User: What surface of this DUF6879 domain-containing protein from Pilimelia does the nanobody cover?

Target: MRDIDVDSFEACLRGIRIGWRHLELRDSYGVADENEALRAWQRGEEYQLQGLDSLCQFFGDLAARGRVLQRVKVVSEPLSDYQQWSLNVSRRVARSGEEIRVVNRKVVATLLVPPADFYVLDGTRALFLHHDGNGGTGTFSITDDRSVVLRCIDSFSAVWDAAAPLDSYLGPG

Starting nanobody: EVQLVESGGGVVQPGGSLRLSCVASRITYGNFMTAWYRQTPGNQRDWLATISSDGRGTYADSVKGRFTVSRDNAKNTVYLQMNSLRPEDTALYYCRDQVWDYWGQGTLVTVSS

Predicted structure:
Amino acid sequence: MRDIDVDSFEACLRGIRIGWRHLELRDSYGVADENEALRAWQRGEEYQLQGLDSLCQFFGDLAARGRVLQRVKVVSEPLSDYQQWSLNVSRRVARSGEEIRVVNRKVVATLLVPPADFYVLDGTRALFLHHDGNGGTGTFSITDDRSVVLRCIDSFSAVWDAAAPLDSYLGPG
Amino acid sequence: EVQLVESGGGVVQPGGSLRLSCVASRITYGNFMTAWYRQTPGNQRDWLATISSDGRGTYADSVKGRFTVSRDNAKNTVYLQMNSLRPEDTALYYCRDQVWDYWGQGTLVTVSS
């Protein structure tokens, strides 16, 4: 497993040929711009989230080329304001072409998963996101070690199978 | 199907009080953020108050100190307590689920002499 920078991370995502499986484990990510947007959302105000339009376009372009983009968000209930806002933002991303599911951390407590957020890229590489203790600026590492990739696939699949589609998570129960 | 149902509207004199209720059906809204809006004819809906996941209220300046939002999770209900009502508070009042953009049908409040 080797460390990579943010430009290499982005290139890996842009270069997928089949799809990705992305597991998100944190209830909060310490992004200052998102805090301002969260406060505006709490007040019922319209807000801009820097880079969201570009991200949605990027996901949409990948999906239009037939890439299968999957994300599962492991959350802790009762949800914080941040996570409730994050789920609202996720609806915009989902409309752009990423299939998103959500699951309560308690429901998947017995599963063995890597301790970091990850992507499985094309079923052949595992890409890990290492956040600091506040959820802020992270580092990245990548591996094509088959045993690691297969464990990430198995972990993702188990969590994914326990998770509900985004729109169903908070809707009719 | 998902429904939010407002109730508690009516006719009240200036200086009076009303309590509005917003009940969610066929979904569980434990601590999810819920907001109150009002609308007068020919105008957009104005945000009034939001209850956070921990039960704290945030208020528009026009209602701060007069209106209070609260929640009873056991009843899946959010309340808007409206005190010191003024004729300009006459409007159709809506609740909204902030996460999924579900809206109620509205309940009418009329403040008149």

Advisor: It covers a patch of helices and loops: target residues W41 to G44, P78 to R91, and the area around L170. Nanobody numbering is sequential along the chain. The structures are computed, and each change in binding comes from a model's assessment of the interface, not from measurement.

User: With that design as the template, what does the swap N31D do?

Advisor: It ranks lower. In CDR1, N31 rests against target P78 and hydrogen-bonds to the L79 backbone and, through its own backbone, to Q84. The variant has no reliable pose, but aspartate's side chain cannot donate a hydrogen bond, which may explain the loss.

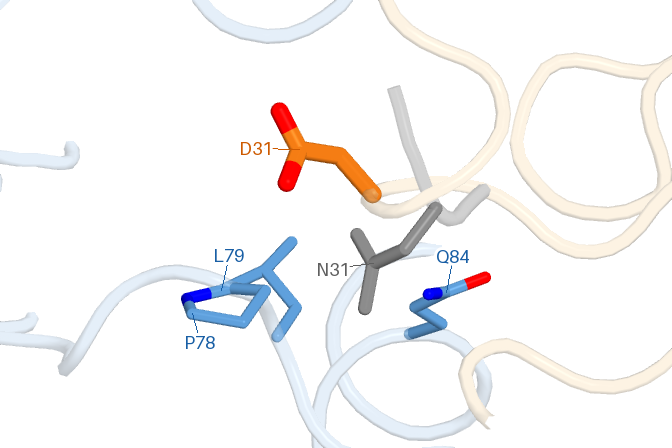
N31D near target P78, L79 and Q84, with the old side chain gray, the new one orange and target residues blue. In every panel, a dashed line is a polar contact in that particular model; only those that persist from model to model count as bonds in the text.

User: And V99E, in CDR3?

Advisor: That is expected to be a much weaker binder. V99 nestles against target W41, Q84 and L170, and its backbone bonds to N88. Glutamate's placement is uncertain, but a charge probably suits these largely nonpolar surroundings poorly.

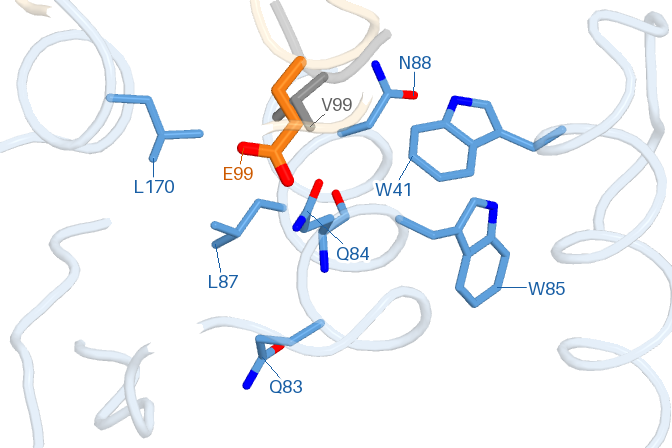
V99E overlaid on the earlier pose, near target W41, Q84, N88 and L170.

User: What about Y29F?

Advisor: It is predicted to stabilize the complex and becomes the template. Y29 only grazes target L170, and F29 makes no lasting contact. Nanobody D101 gains a hydrogen bond to target N88, so removing the hydroxyl may help indirectly.

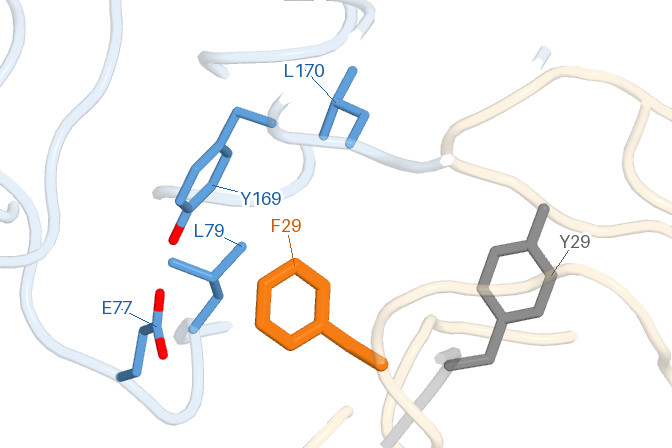
Y29F beside target L79, Y169 and L170.

User: How does S53Y fare?

Advisor: It ranks below the template. In CDR2, S53 hydrogen-bonds with both the backbone and side chain of target D81. The model cannot place the variant confidently; a bulky ring may not fit so close an arrangement.

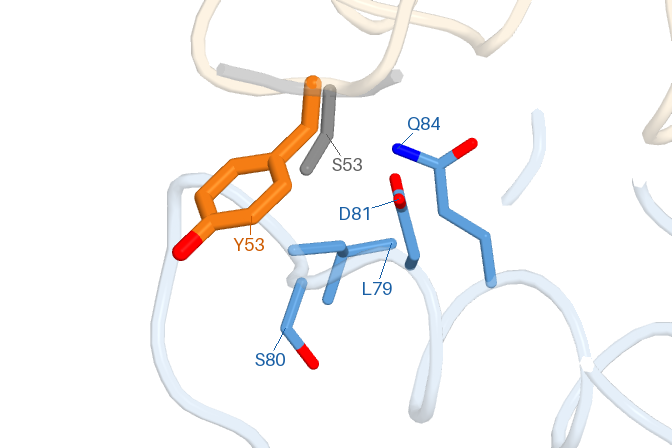
S53Y near target S80, D81 and Q84.

User: Does Q98W change anything?

Advisor: It is predicted to destabilize the complex. Q98 lies against target W41 and hydrogen-bonds to its backbone. No dependable pose emerges, though tryptophan may be too large and rigid here.

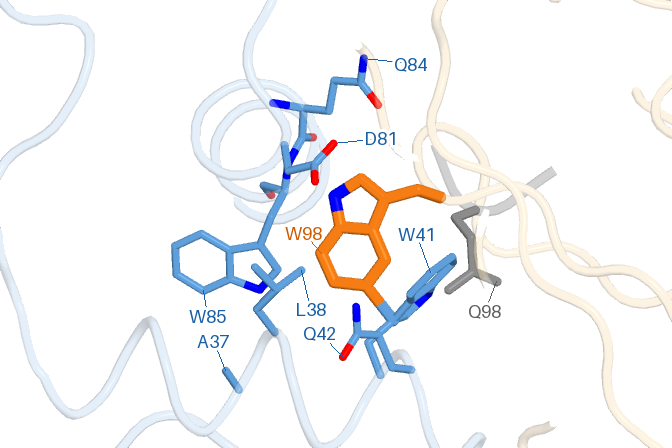
Q98W near target W41, Q42 and W85.

User: What happens with T50D?

Advisor: It ranks far lower. T50 touches target Q42 and hydrogen-bonds to its backbone. The new geometry is unresolved, but if threonine's hydroxyl donates that bond, aspartate would leave a negative charge facing a carbonyl oxygen.

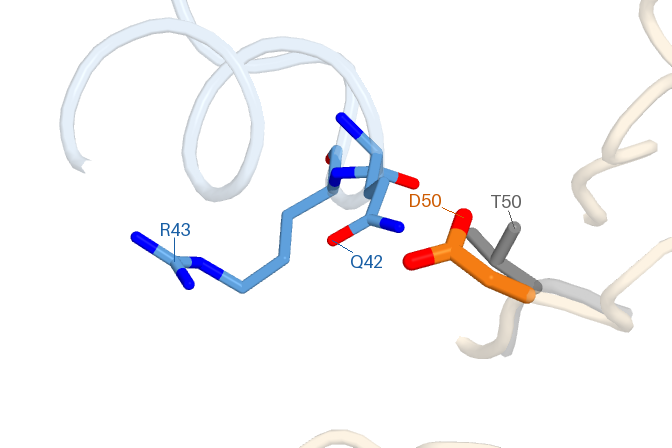
T50D overlaid on the earlier pose, beside target Q42 and R43.

User: And S52E?

Advisor: The model expects a weaker binder. S52 just brushes target D81. Repulsion between glutamate and that aspartate is plausible, although there is no trustworthy pose to confirm it.

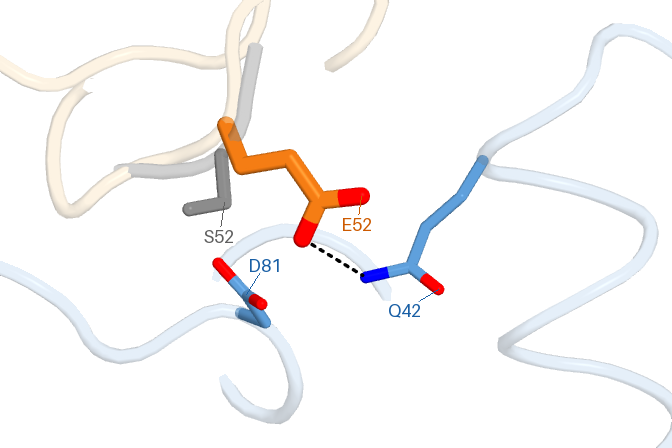
S52E near target Q42 and D81.

User: What does F29M do?

Advisor: It ranks lower, with no settled pose. F29 has no consistent target contact, so contacts do not explain this. Its ring may help shape CDR1.

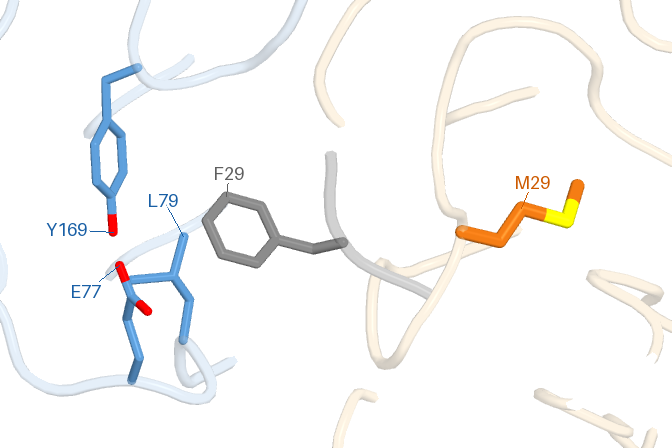
F29M overlaid on the earlier pose, near target E77, L79 and Y169.

User: How about S52R?

Advisor: This swap is expected to give a stronger binder and is carried forward. Where serine hardly reaches target D81, arginine forms a salt bridge with it. Together with the glutamate result, that suggests this position favors a positive charge.

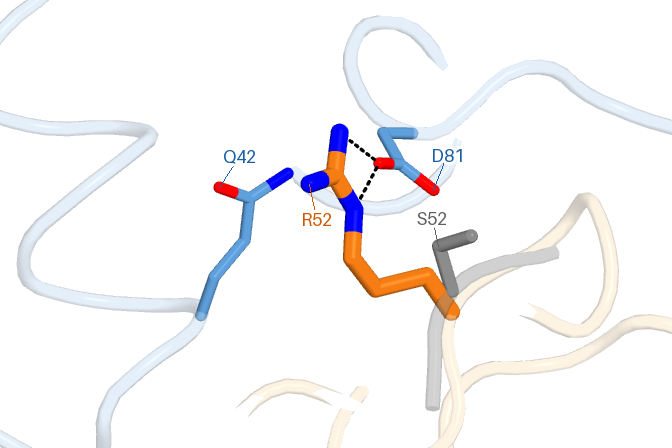
S52R near target Q42 and D81.

User: The next step is F32E. What is the outcome?

Advisor: A large predicted destabilization. The F32 ring sits against target L79, Q84 and L170. The variant's pose is uncertain, but glutamate probably gives up that packing and brings a charge near the leucines.

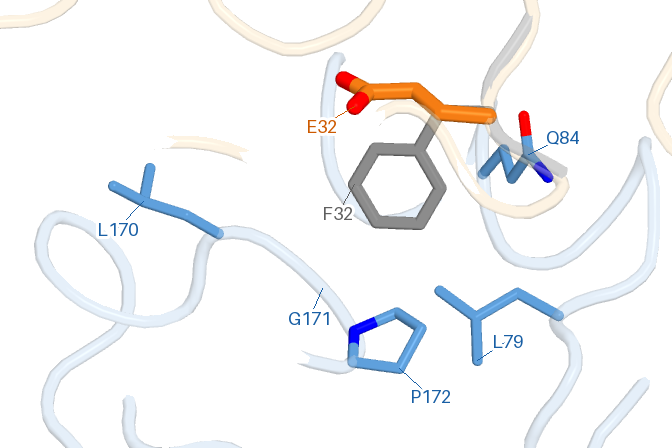
F32E overlaid on the earlier pose, near target L79, Q84 and L170.

User: And Q98M?

Advisor: It ranks higher, making it the new template. Methionine keeps glutamine's packing on target W41 and its backbone bonds to W41 and N88, while losing the side-chain bond to the W41 backbone. A flexible, nonpolar chain seems to suit that ring better than an amide or a bulky tryptophan.

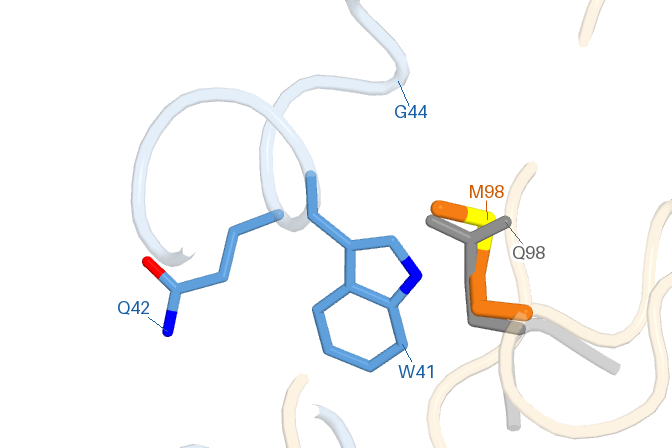
Q98M near target W41, Q42 and G44.

User: What comes of S53V?

Advisor: Predicted binding weakens. Serine's bonds to target D81 disappear, and valine only skims P78 and Q84. Nanobody N31 also loses bonds to target L79 and Q84, and new packing by nanobody V2 and W100 evidently does not compensate. With tyrosine also ranking lower, small size and a hydroxyl may both matter.

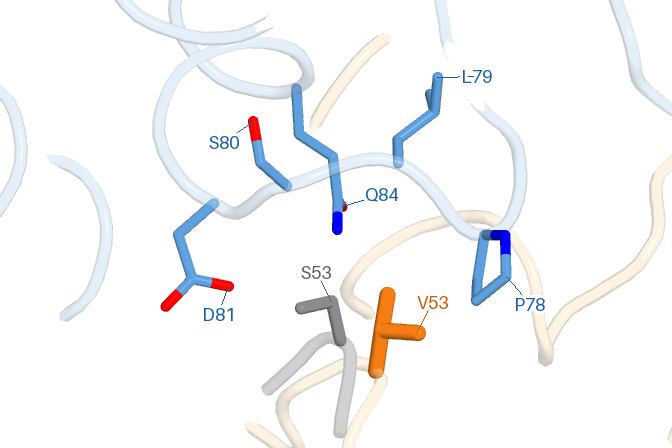
S53V near target P78, D81 and Q84.

User: What about T34V?

Advisor: It is predicted to stabilize the complex, and the template takes it on. Neither residue holds a contact with the target, although nanobody W100 gains packing on target L166. The similarly shaped but nonpolar valine may settle the nanobody's own fold, which the contacts cannot establish.

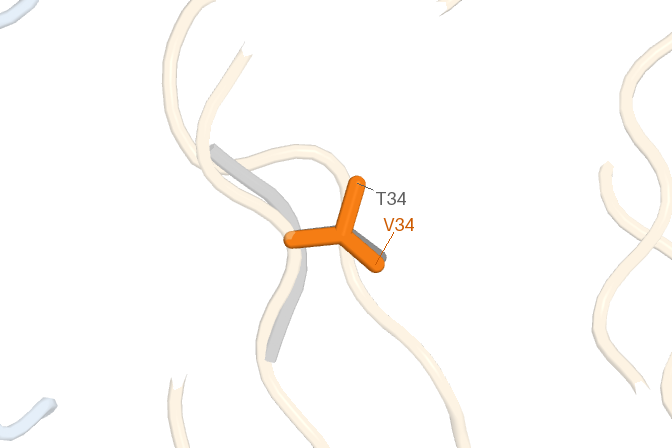
T34V, with no target residue close enough to draw.

User: How does F32N compare?

Advisor: It ranks far lower. Asparagine loses the ring's packing on target L79 and L170 and scarcely meets Q84, while nanobody V99 and W100 pick up contacts elsewhere. Since this neutral swap also fares badly, lost hydrophobic bulk could account for both results at this position.

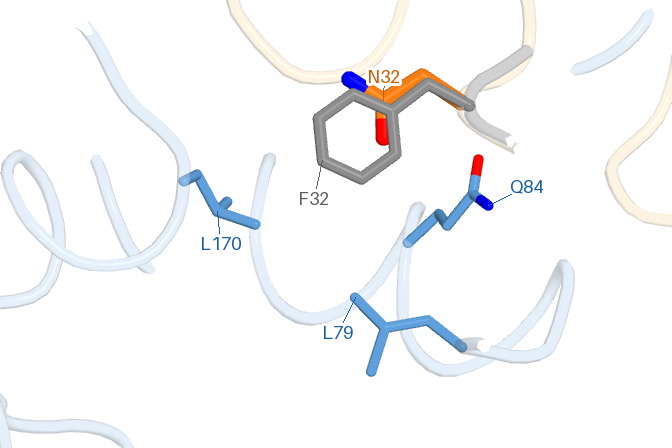
F32N near target L79, Q84 and L170.

User: And V99G?

Advisor: A much weaker binder is expected. In this template, V99 presses against target Q84 and L87, with its backbone bonded to N88. The variant cannot be placed reliably, but glycine removes the side chain and may loosen CDR3. Like glutamate, it points to a need for nonpolar packing.

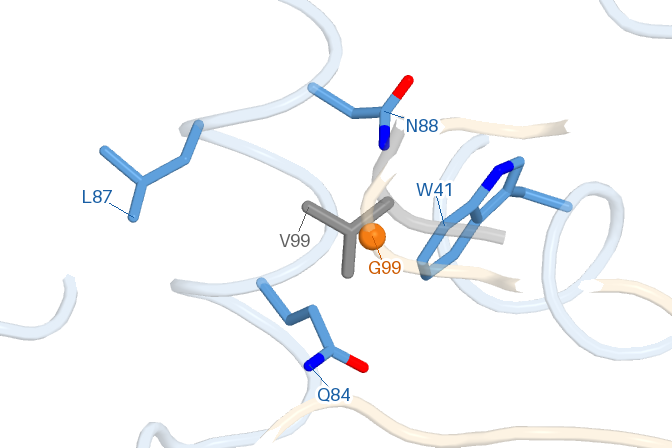
V99G near target W41, Q84, L87 and N88.

User: What does N31R do?

Advisor: It is predicted to destabilize the complex substantially. Arginine keeps the backbone bond to target Q84 and reaches P172, but loses asparagine's packing on P78 and its side-chain bonds to L79 and Q84. A new backbone bond from nanobody V99 to target R91 does not offset this. With either charge ranking lower, a compact neutral amide appears the better fit.

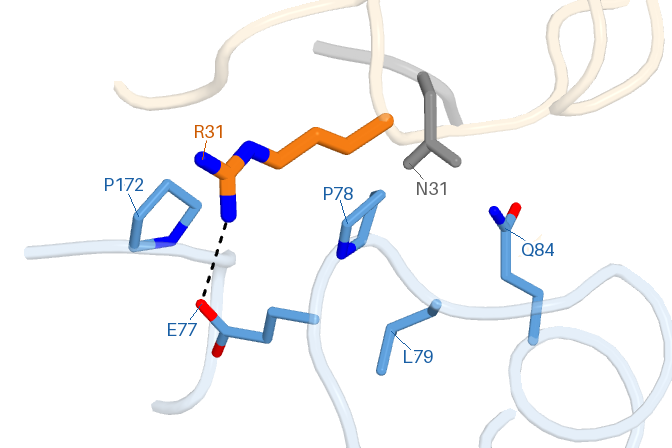
N31R near target P78, L79, Q84 and P172.

User: Which design is best overall?

Advisor: The template carrying Y29F/T34V/S52R/Q98M. It ranks far higher than the start, and its interface is confidently predicted.

Its sequence: EVQLVESGGGVVQPGGSLRLSCVASRITFGNFMVAWYRQTPGNQRDWLATIRSDGRGTYADSVKGRFTVSRDNAKNTVYLQMNSLRPEDTALYYCRDMVWDYWGQGTLVTVSS

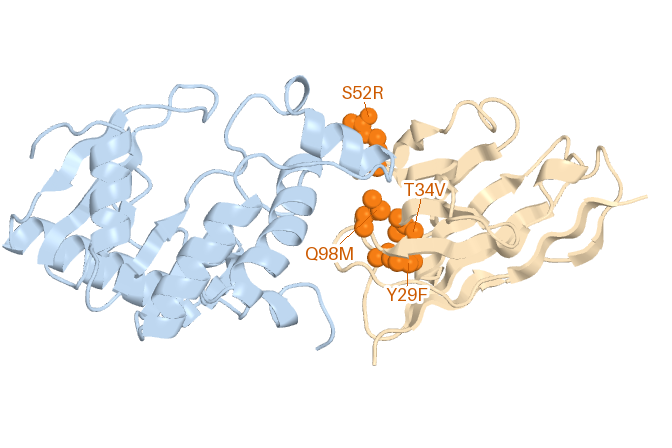
The final complex, with the target pale blue, the nanobody pale orange and the changed side chains as orange spheres.

User: So what does this target want from a binder?

Advisor: The predictions favor nonpolar packing framed by closely fitted polar contacts. On the nanobody, that means a large hydrophobic ring at 32 against target L79 and L170, valine at 99 against Q84 and L87, and a flexible nonpolar chain at 98 against W41. Target D81 is best met by a positive charge at 52 and a small hydroxyl at 53, while neutral N31 and T50 bond to the target's backbone. Phenylalanine at 29 and valine at 34 seem to help indirectly.

Nanobody M33, W47, W100 and D101 also carry the modelled interface, with D101 forming a salt bridge to target R91, though none is varied here. The predictions disfavor charge at 31, acids at 50, 52 and 99, polar replacements at 32, glycine at 99, valine at 53, and bulky rings at 53 or 98.